Biochemist: The target is a DUF3168 domain-containing protein from Hyphomicrobiales: MGSPNLALQAALISTIRGINTAAGTRVYSYIPDNAAYPYVQVWPGFETPIDEECWDRTESTMQIDVWADQLNYIKTKDVAAAIRNALHEQNLTIAGHTVDRIRVESIVYTDDPPLYRARMSISIETQPS

The starting design is a 63-residue minibinder: SPDEEPQLTEAEFEEFQAIHEAMGRAFFAEKGGKKTLAHKEELFGILNPFYIEFVKKKEAEKQ

The predicted pose of the binder on its target:
């Protein structure tokens, strides 16, 4: 039985690419050399059990970064908002698991010119299907 | 879509995940089980560099 993490990461990348944000299809787990701004990075998440006594449900925590350069700094906010609207309390289909709930817990904006980042923290509750 | 898949093969990701999850579990045990946003952010500061180095190692092994 594989963890939901690989399926979650793949589904998040596919979903974000399908929104067609200002980042377009530049959504990655590992950023390619010379990636154009803006782009989105979906980090691997980690899992914790929701109930130590009942291991049928897990919480996955995922981190999503939106990066922009100085010419596109407002894009971090636009792209993050589009991702939030597409994910927060919405349905998500992943292979081999049922997603019970998905929430955007926070979006933190860091301006450190010449680079700008929106870091999104996502919680996802799953169970095997 | 092939462009949306992780850089690692499924077997490589399973190897990565085993270590990555163990690191997370140990971290939260040290915090008394509390999973605040600040703790999660601190943990990702450890895990994300590990992911980058793991991928680099696997790519170097493929030459």
């Amino acid at each position: 039985m594989g963890s939901p993490n690989l399926a979650l990461q793949a589904a998040l990348i596919s979903t974000i690419r399908g929104i067609n944000t200002a980042a377009g299809t530049r959504v990655y787990s590992y950023i390619p050399d010379n990636a154009a701004y803006p782009y989105v990075q979906v980090w691997p998440g980690f899992e914790t059990p929701i109930d130590e006594e009942c291991w049928d449900r897990t919480e996955s925590t995922m981190q999503i970064d939106v990066w922009a350069d100085q010419l596109n700094y407002i894009k971090t906010k636009d792209v993050a908002a589009a991702i939030r609207n597409a994910l927060h309390e919405q349905n998500l289909t992943i292979a081999g698991h049922t997603v019970d709930r998905i929430r955007v817990e926070s979006i933190v904006y860091t301006d450190d010119p010449p680079l700008y980042r929106a870091r999104m923290s996502i919680s996802i509750e799953t169970q095997p299907s | 879509s092939p462009d949306e898949e992780p850089q690692l093969t499924e077997a490589e990701f399973e190897e990565f995940q085993a270590i990555h999850e163990a690191m997370g579990r140990a971290f939260f045990a040290e915090k008394g089980g509390k999973k605040t946003l600040a703790h999660k952010e601190e943990l990702f500061g450890i895990l994300n560099p590990f992911y980058i180095e793991f991928v680099k190692k696997k790519e170097a092994e493929k030459q």

Where do they meet?

Structural biologist: Two binder helices lie across the target's strands, around target Phe46, Thr61 and Gln63 and the adjoining loop from Trp43 to Gly45. The first helix also reaches target Asn5 and Leu6, and the second reaches target Ser29 and Tyr30. All structures and binding effects here are computed, not measured. Each variant is compared with the baseline, the best design up to that point.

Biochemist: What happens with Glu4Ser, Gln7Thr and Asn48Tyr in the binder?

Structural biologist: Predicted affinity decreases sharply. Binder Asn48, in the second helix, rests against target Trp43 and hydrogen bonds to target Gln63, while binder loop residues Glu4 and Gln7 have little or no contact. Tyrosine may be too bulky at 48, but the variant cannot be placed reliably, so the cause is uncertain.

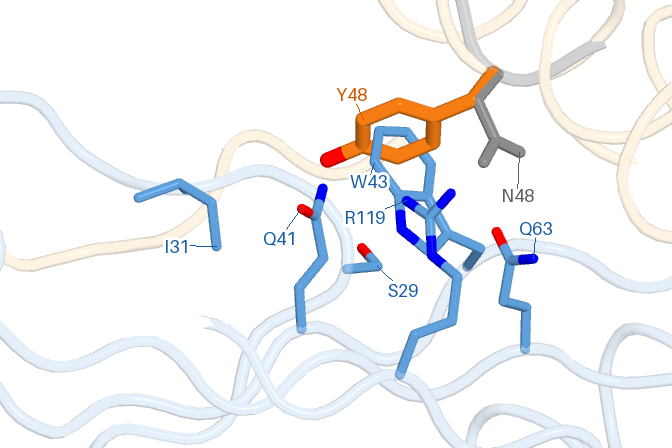
Asn48Tyr laid onto the baseline pose near target Trp43 and Gln63, with the old side chain gray, the new one orange and target residues blue. Dashes in these pictures mark polar contacts in a single prediction; the text follows the consensus of the predictions, so the two can differ.

Biochemist: And Phe44Met?

Structural biologist: Predicted affinity is about the same, so phenylalanine stays. From the second helix, its ring covers target Gly45, Phe46, Thr61, Met62 and Gln63. Methionine retains the contacts with Phe46, Met62 and Gln63, suggesting that another large hydrophobic side chain can fill much of this space.

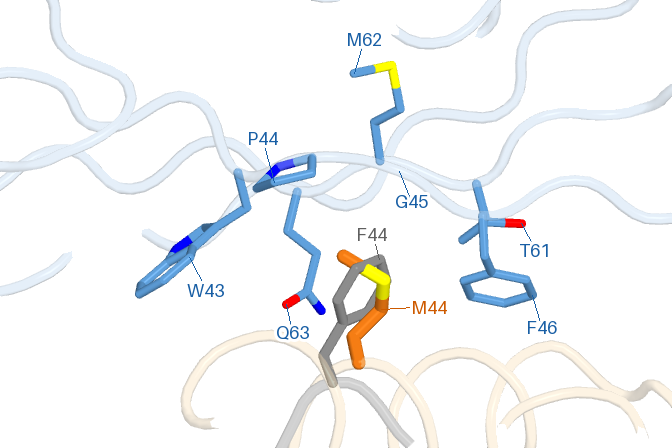
Phe44Met beside target Gly45, Phe46, Thr61, Met62 and Gln63.

Biochemist: How about Asn48Trp with Val55Tyr?

Structural biologist: The pair is expected to hurt badly. Both mutations enlarge second-helix residues that already touch the target, Asn48 at target Trp43 and Gln63, and Val55 at target Tyr30. Crowding is plausible, though there is no trustworthy model of the complex to show it.

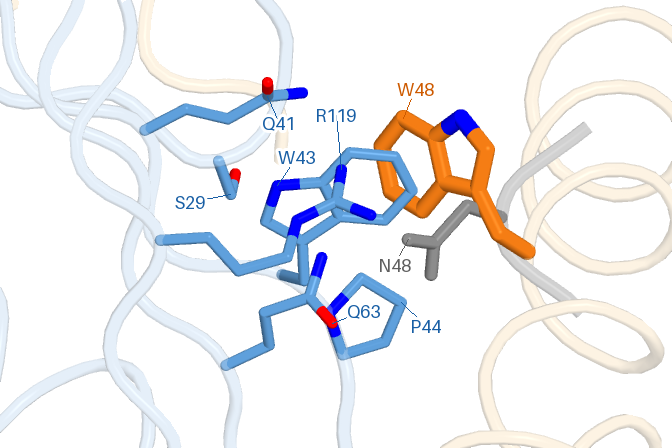
Asn48Trp near target Trp43, Pro44 and Gln63.

Biochemist: What does Asp3Glu do?

Structural biologist: It leaves predicted affinity essentially unchanged and is not kept. Binder Asp3, in the opening loop, only grazes target Arg17, and glutamate carries the same charge without finding a lasting partner.

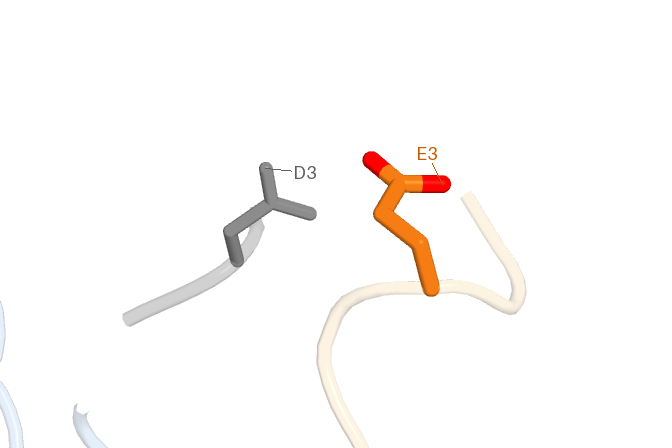
Asp3Glu with the old binder laid onto the new pose and no target residue close enough to draw.

Biochemist: What about Glu10Phe and Gln17Lys?

Structural biologist: Predicted affinity decreases. In the binder's first helix, Glu10 has no stable contact, and phenylalanine there merely brushes target Leu6. Binder Gln17 lightly touches target Ser3, Asn5 and Glu47, whereas lysine hydrogen bonds to Ser3. A largely exposed ring might be a cost, but these contacts do not explain the decline.

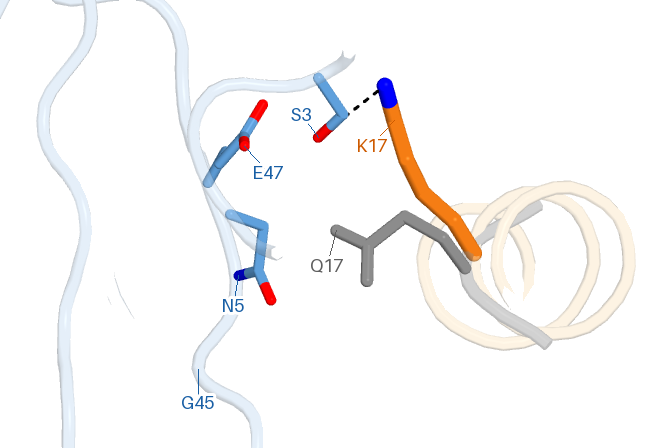
Gln17Lys near target Ser3, Asn5, Gly45 and Glu47.

Biochemist: And Tyr51Phe?

Structural biologist: Predicted affinity holds steady, and the baseline stands. Binder Tyr51, in the second helix, lies against target Ser29, Trp43 and Pro44 and hydrogen bonds to Ser29. Phenylalanine loses that bond, keeps the packing and also meets target Tyr30. The ring seems to matter more than its hydroxyl.

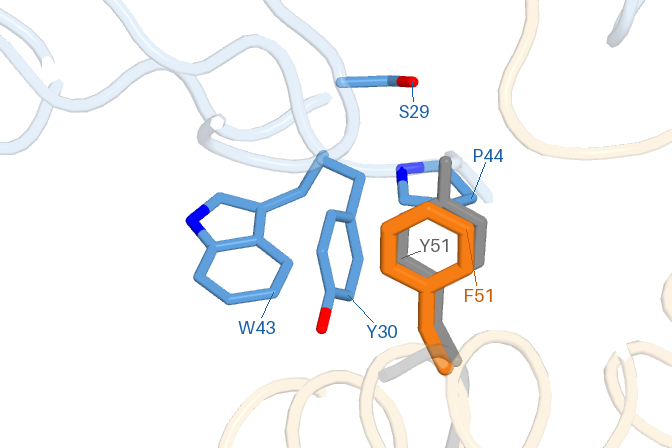
Tyr51Phe among target Ser29, Tyr30, Trp43 and Pro44.

Biochemist: How do Phe13Trp, Lys35Glu and Val55Arg fare?

Structural biologist: Together they are expected to hurt. Each position keeps its target neighbours: Asn5 and Leu6 for 13, Thr48 for 35, and Tyr30 for 55. Binder Glu5 even gains hydrogen bonds to target Ser29 and Tyr30. Reversing the charge at 35, in the loop between the helices, may be unfavorable near the target's acidic residues, but the contacts identify no culprit.

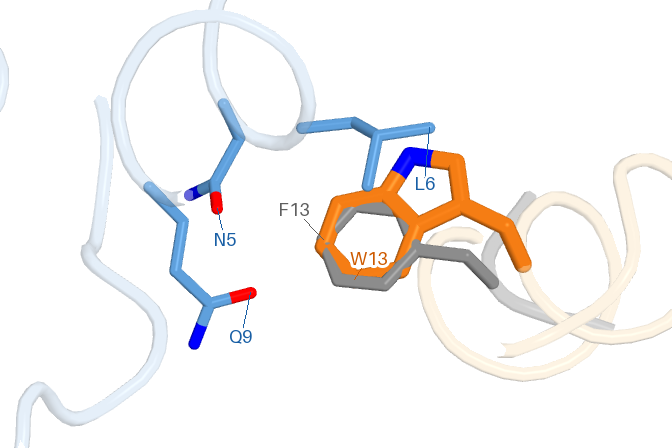
Phe13Trp beside target Asn5, Leu6 and Gln9.

Biochemist: What about Leu37Gly with Lys40Glu?

Structural biologist: Predicted affinity decreases steeply. Binder Lys40 forms a salt bridge with target Glu59 and a hydrogen bond with target Thr61, while binder Leu37 skims target Ser106 and Ser121. Glutamate would probably repel Glu59, and glycine could loosen the second helix. Both are inferences, since the variant settles into no dependable position.

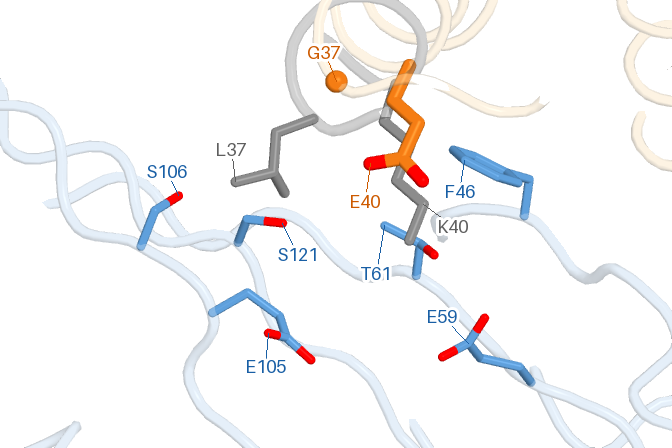
Lys40Glu and Leu37Gly near target Glu59, Thr61, Glu105 and Ser106.

Biochemist: And Phe13Lys with Glu21Asn?

Structural biologist: Predicted affinity increases, making this the new baseline. Binder Glu21, in the first helix, hydrogen bonds to the backbone of target Glu47 but sits close to its negative charge. Asparagine keeps that bond and adds one to the side chain, plausibly replacing repulsion with attraction. Binder Lys13 keeps contact with target Leu6 but not Asn5, and binder Lys40 gains a salt bridge to target Glu105. The chemistry points toward position 21, although neither mutation is tested alone.

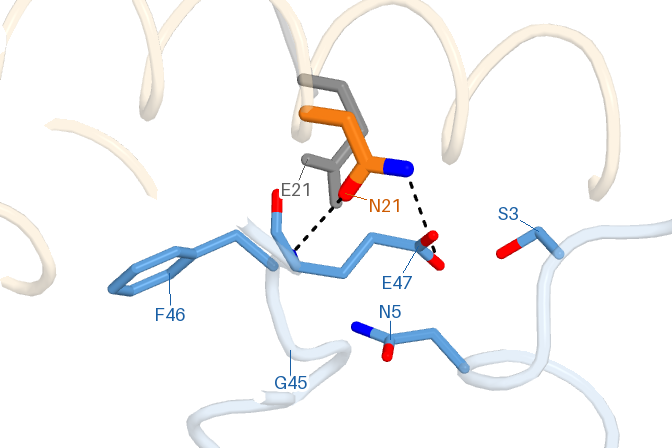
Glu21Asn beside target Gly45, Phe46 and Glu47.

Biochemist: What does Phe44Ala do on that baseline?

Structural biologist: It is expected to hurt severely. Of the target patch under binder Phe44, alanine reaches only Gln63. The binder shifts, and its Asn21 loses the bond to the backbone of target Glu47. The large side chain apparently helps seat the whole interface.

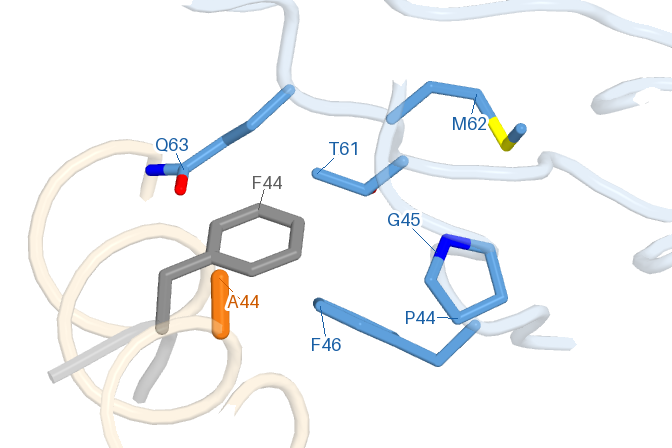
Phe44Ala near target Phe46, Thr61, Met62 and Gln63.

Biochemist: How do Pro6Phe, His20Trp and Asn21Ile fare?

Structural biologist: They are expected to hurt greatly. Binder residue 6, in the opening loop, moves from target Tyr30 to Leu6 and Gln9, and residue 20, in the first helix, trades target Pro44 for broader packing around Phe46. Isoleucine at 21 loses both hydrogen bonds to target Glu47. The added packing may not repay those bonds, but the three effects cannot be separated.

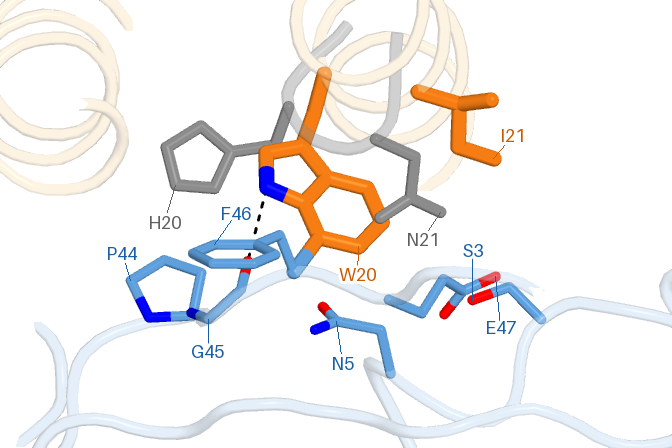
His20Trp and Asn21Ile near target Pro44, Gly45, Phe46 and Glu47.

Biochemist: And Phe44Gly?

Structural biologist: Predicted affinity decreases. Glycine holds none of the ring's contacts, and the side-chain links from binder Asn21 to target Glu47 and from binder Lys40 to target Glu105 disappear. Like Phe44Ala, this suggests a need for hydrophobic bulk, though it leaves unexplained why glycine costs less than alanine.

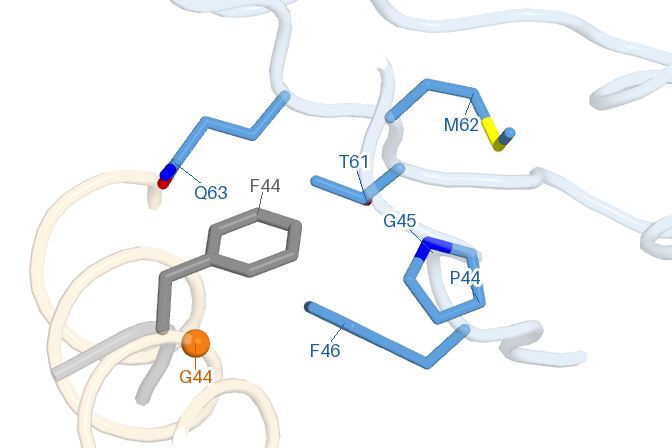
Phe44Gly near target Phe46, Thr61, Met62 and Gln63.

Biochemist: What about Lys35Gln and Asn48Val?

Structural biologist: Predicted affinity decreases sharply. Binder Gln35 still bonds to target Thr48 but loses lysine's salt bridge to target Glu59, and binder Lys40 loses its bridge to target Glu105. Valine at 48 still touches target Trp43. Lost charge pairing could be responsible, as could valine's poor fit in a helix.

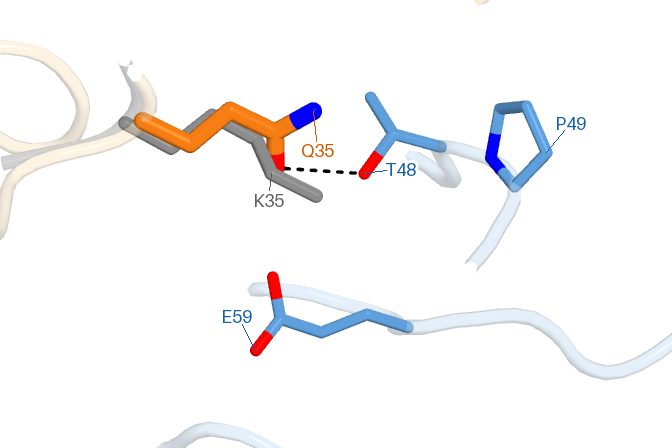
Lys35Gln beside target Thr48, Pro49 and Glu59.

Biochemist: And Gly24Ala?

Structural biologist: It is expected to help and joins the baseline. Binder Gly24 has no lasting contact, whereas alanine's methyl group meets target Phe46. It probably fills a small gap and may also steady the first helix.

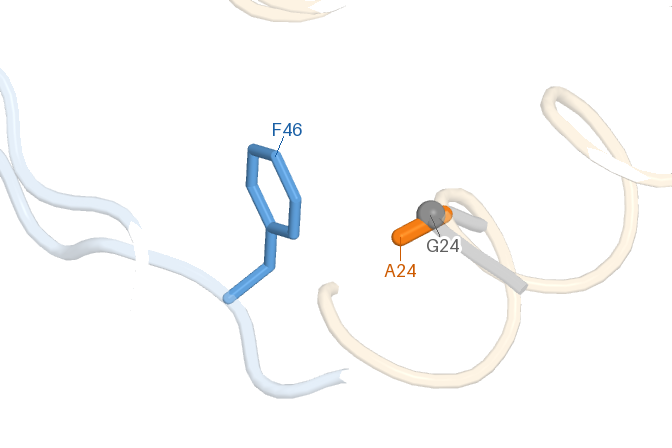
Gly24Ala beside target Phe46.

Biochemist: What happens with Glu5Val and Ala24Phe?

Structural biologist: Predicted affinity decreases a great deal. Valine loses binder Glu5's hydrogen bonds to the backbone of target Ser29 and Tyr30. Binder Phe24 reaches target Phe46, Glu47 and Trp55, but binder Asn21 loses both bonds to Glu47. The ring may overfill the gap, though either mutation could contribute.

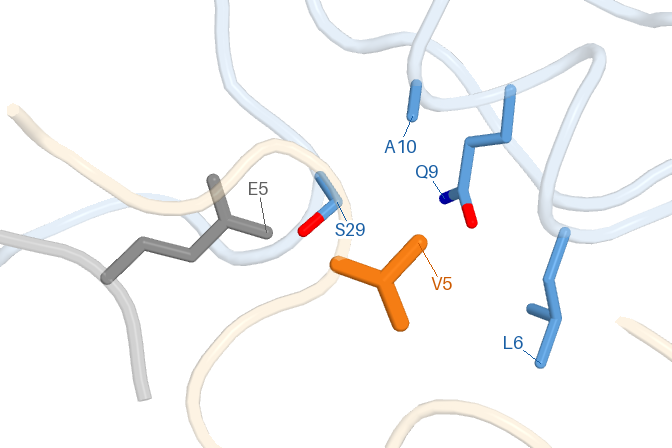
Glu5Val near target Leu6, Ala10 and Ser29, with the old binder laid onto the new pose.

Biochemist: How about Phe16Arg, Arg25Leu and Gly45Asp?

Structural biologist: Predicted affinity increases, and all three are carried forward. Binder Arg16 keeps the contact with target Pro44 and adds a hydrogen bond to target Gln9. Two previously unengaged binder positions join in: Asp45 forms a salt bridge with target Arg119, and Leu25 brushes target Thr48, Pro49 and Trp55. The new polar pairs may explain the gain, but the opening loop also rearranges, and no mutation is isolated.

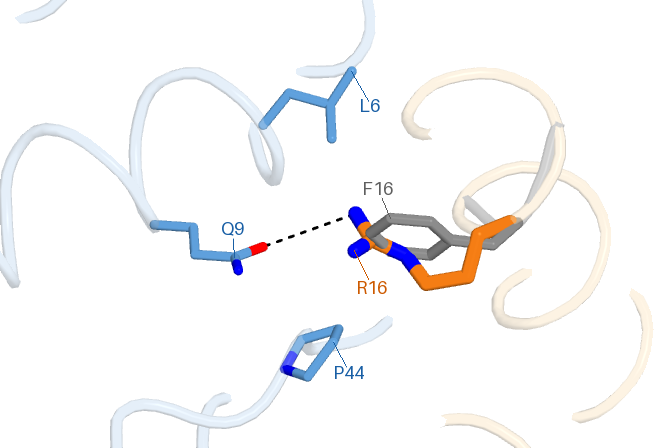
Phe16Arg near target Leu6, Gln9 and Pro44.

Biochemist: And Lys13Phe, Phe28Tyr and Val55Trp?

Structural biologist: That combination is expected to hurt badly. All three keep their target partners: Leu6 for 13, Phe46 and Thr48 for 28, and Tyr30 for 55. The binder's opening loop loses contacts with target Ala10, Ile13 and Tyr30, while hydrogen bonds appear elsewhere. The contacts do not clearly account for so large a drop.

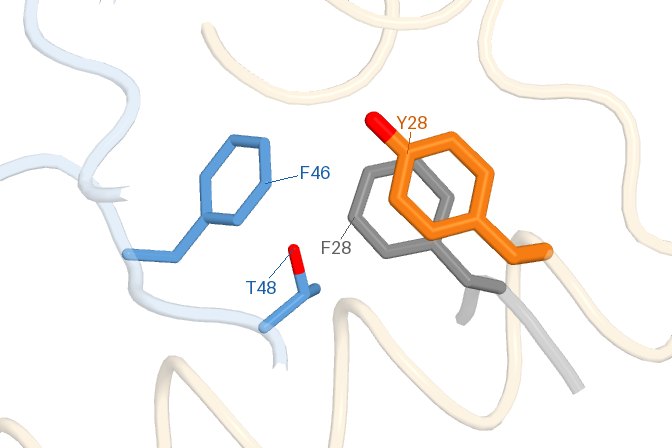
Phe28Tyr beside target Phe46 and Thr48.

Biochemist: Which design ranks highest?

Structural biologist: The one with Phe13Lys, Phe16Arg, Glu21Asn, Gly24Ala, Arg25Leu and Gly45Asp. Its interface is confidently modelled, and its predicted binding is far better than the starting design's: SPDEEPQLTEAEKEERQAIHNAMALAFFAEKGGKKTLAHKEELFDILNPFYIEFVKKKEAEKQ

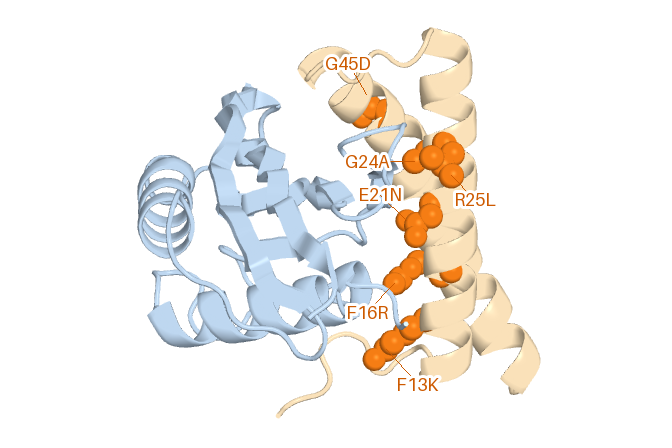
The final complex, with the target pale blue, the binder pale orange and side chains that differ from the start as orange spheres.

Biochemist: What does this target want from a binder?

Structural biologist: The predictions favor a hydrophobic core around target Phe46, with a large side chain at binder position 44, a small alanine at 24, and binder Phe28, Leu43 and Leu47 alongside. An aromatic ring at binder position 51 covers target Trp43 and Pro44, with or without a hydroxyl.

Around that core, they favor complementary polar groups, although this evidence comes from combined mutations: binder Asn21 for target Glu47, Lys35 and Lys40 for the acidic patch at target Glu59 and Glu105, Arg16 for target Gln9, and Asp45 for target Arg119. They argue against a tiny residue at 44 and, less directly, against acids at 21, 35 or 40 and bulky residues at 24, 48 or 55.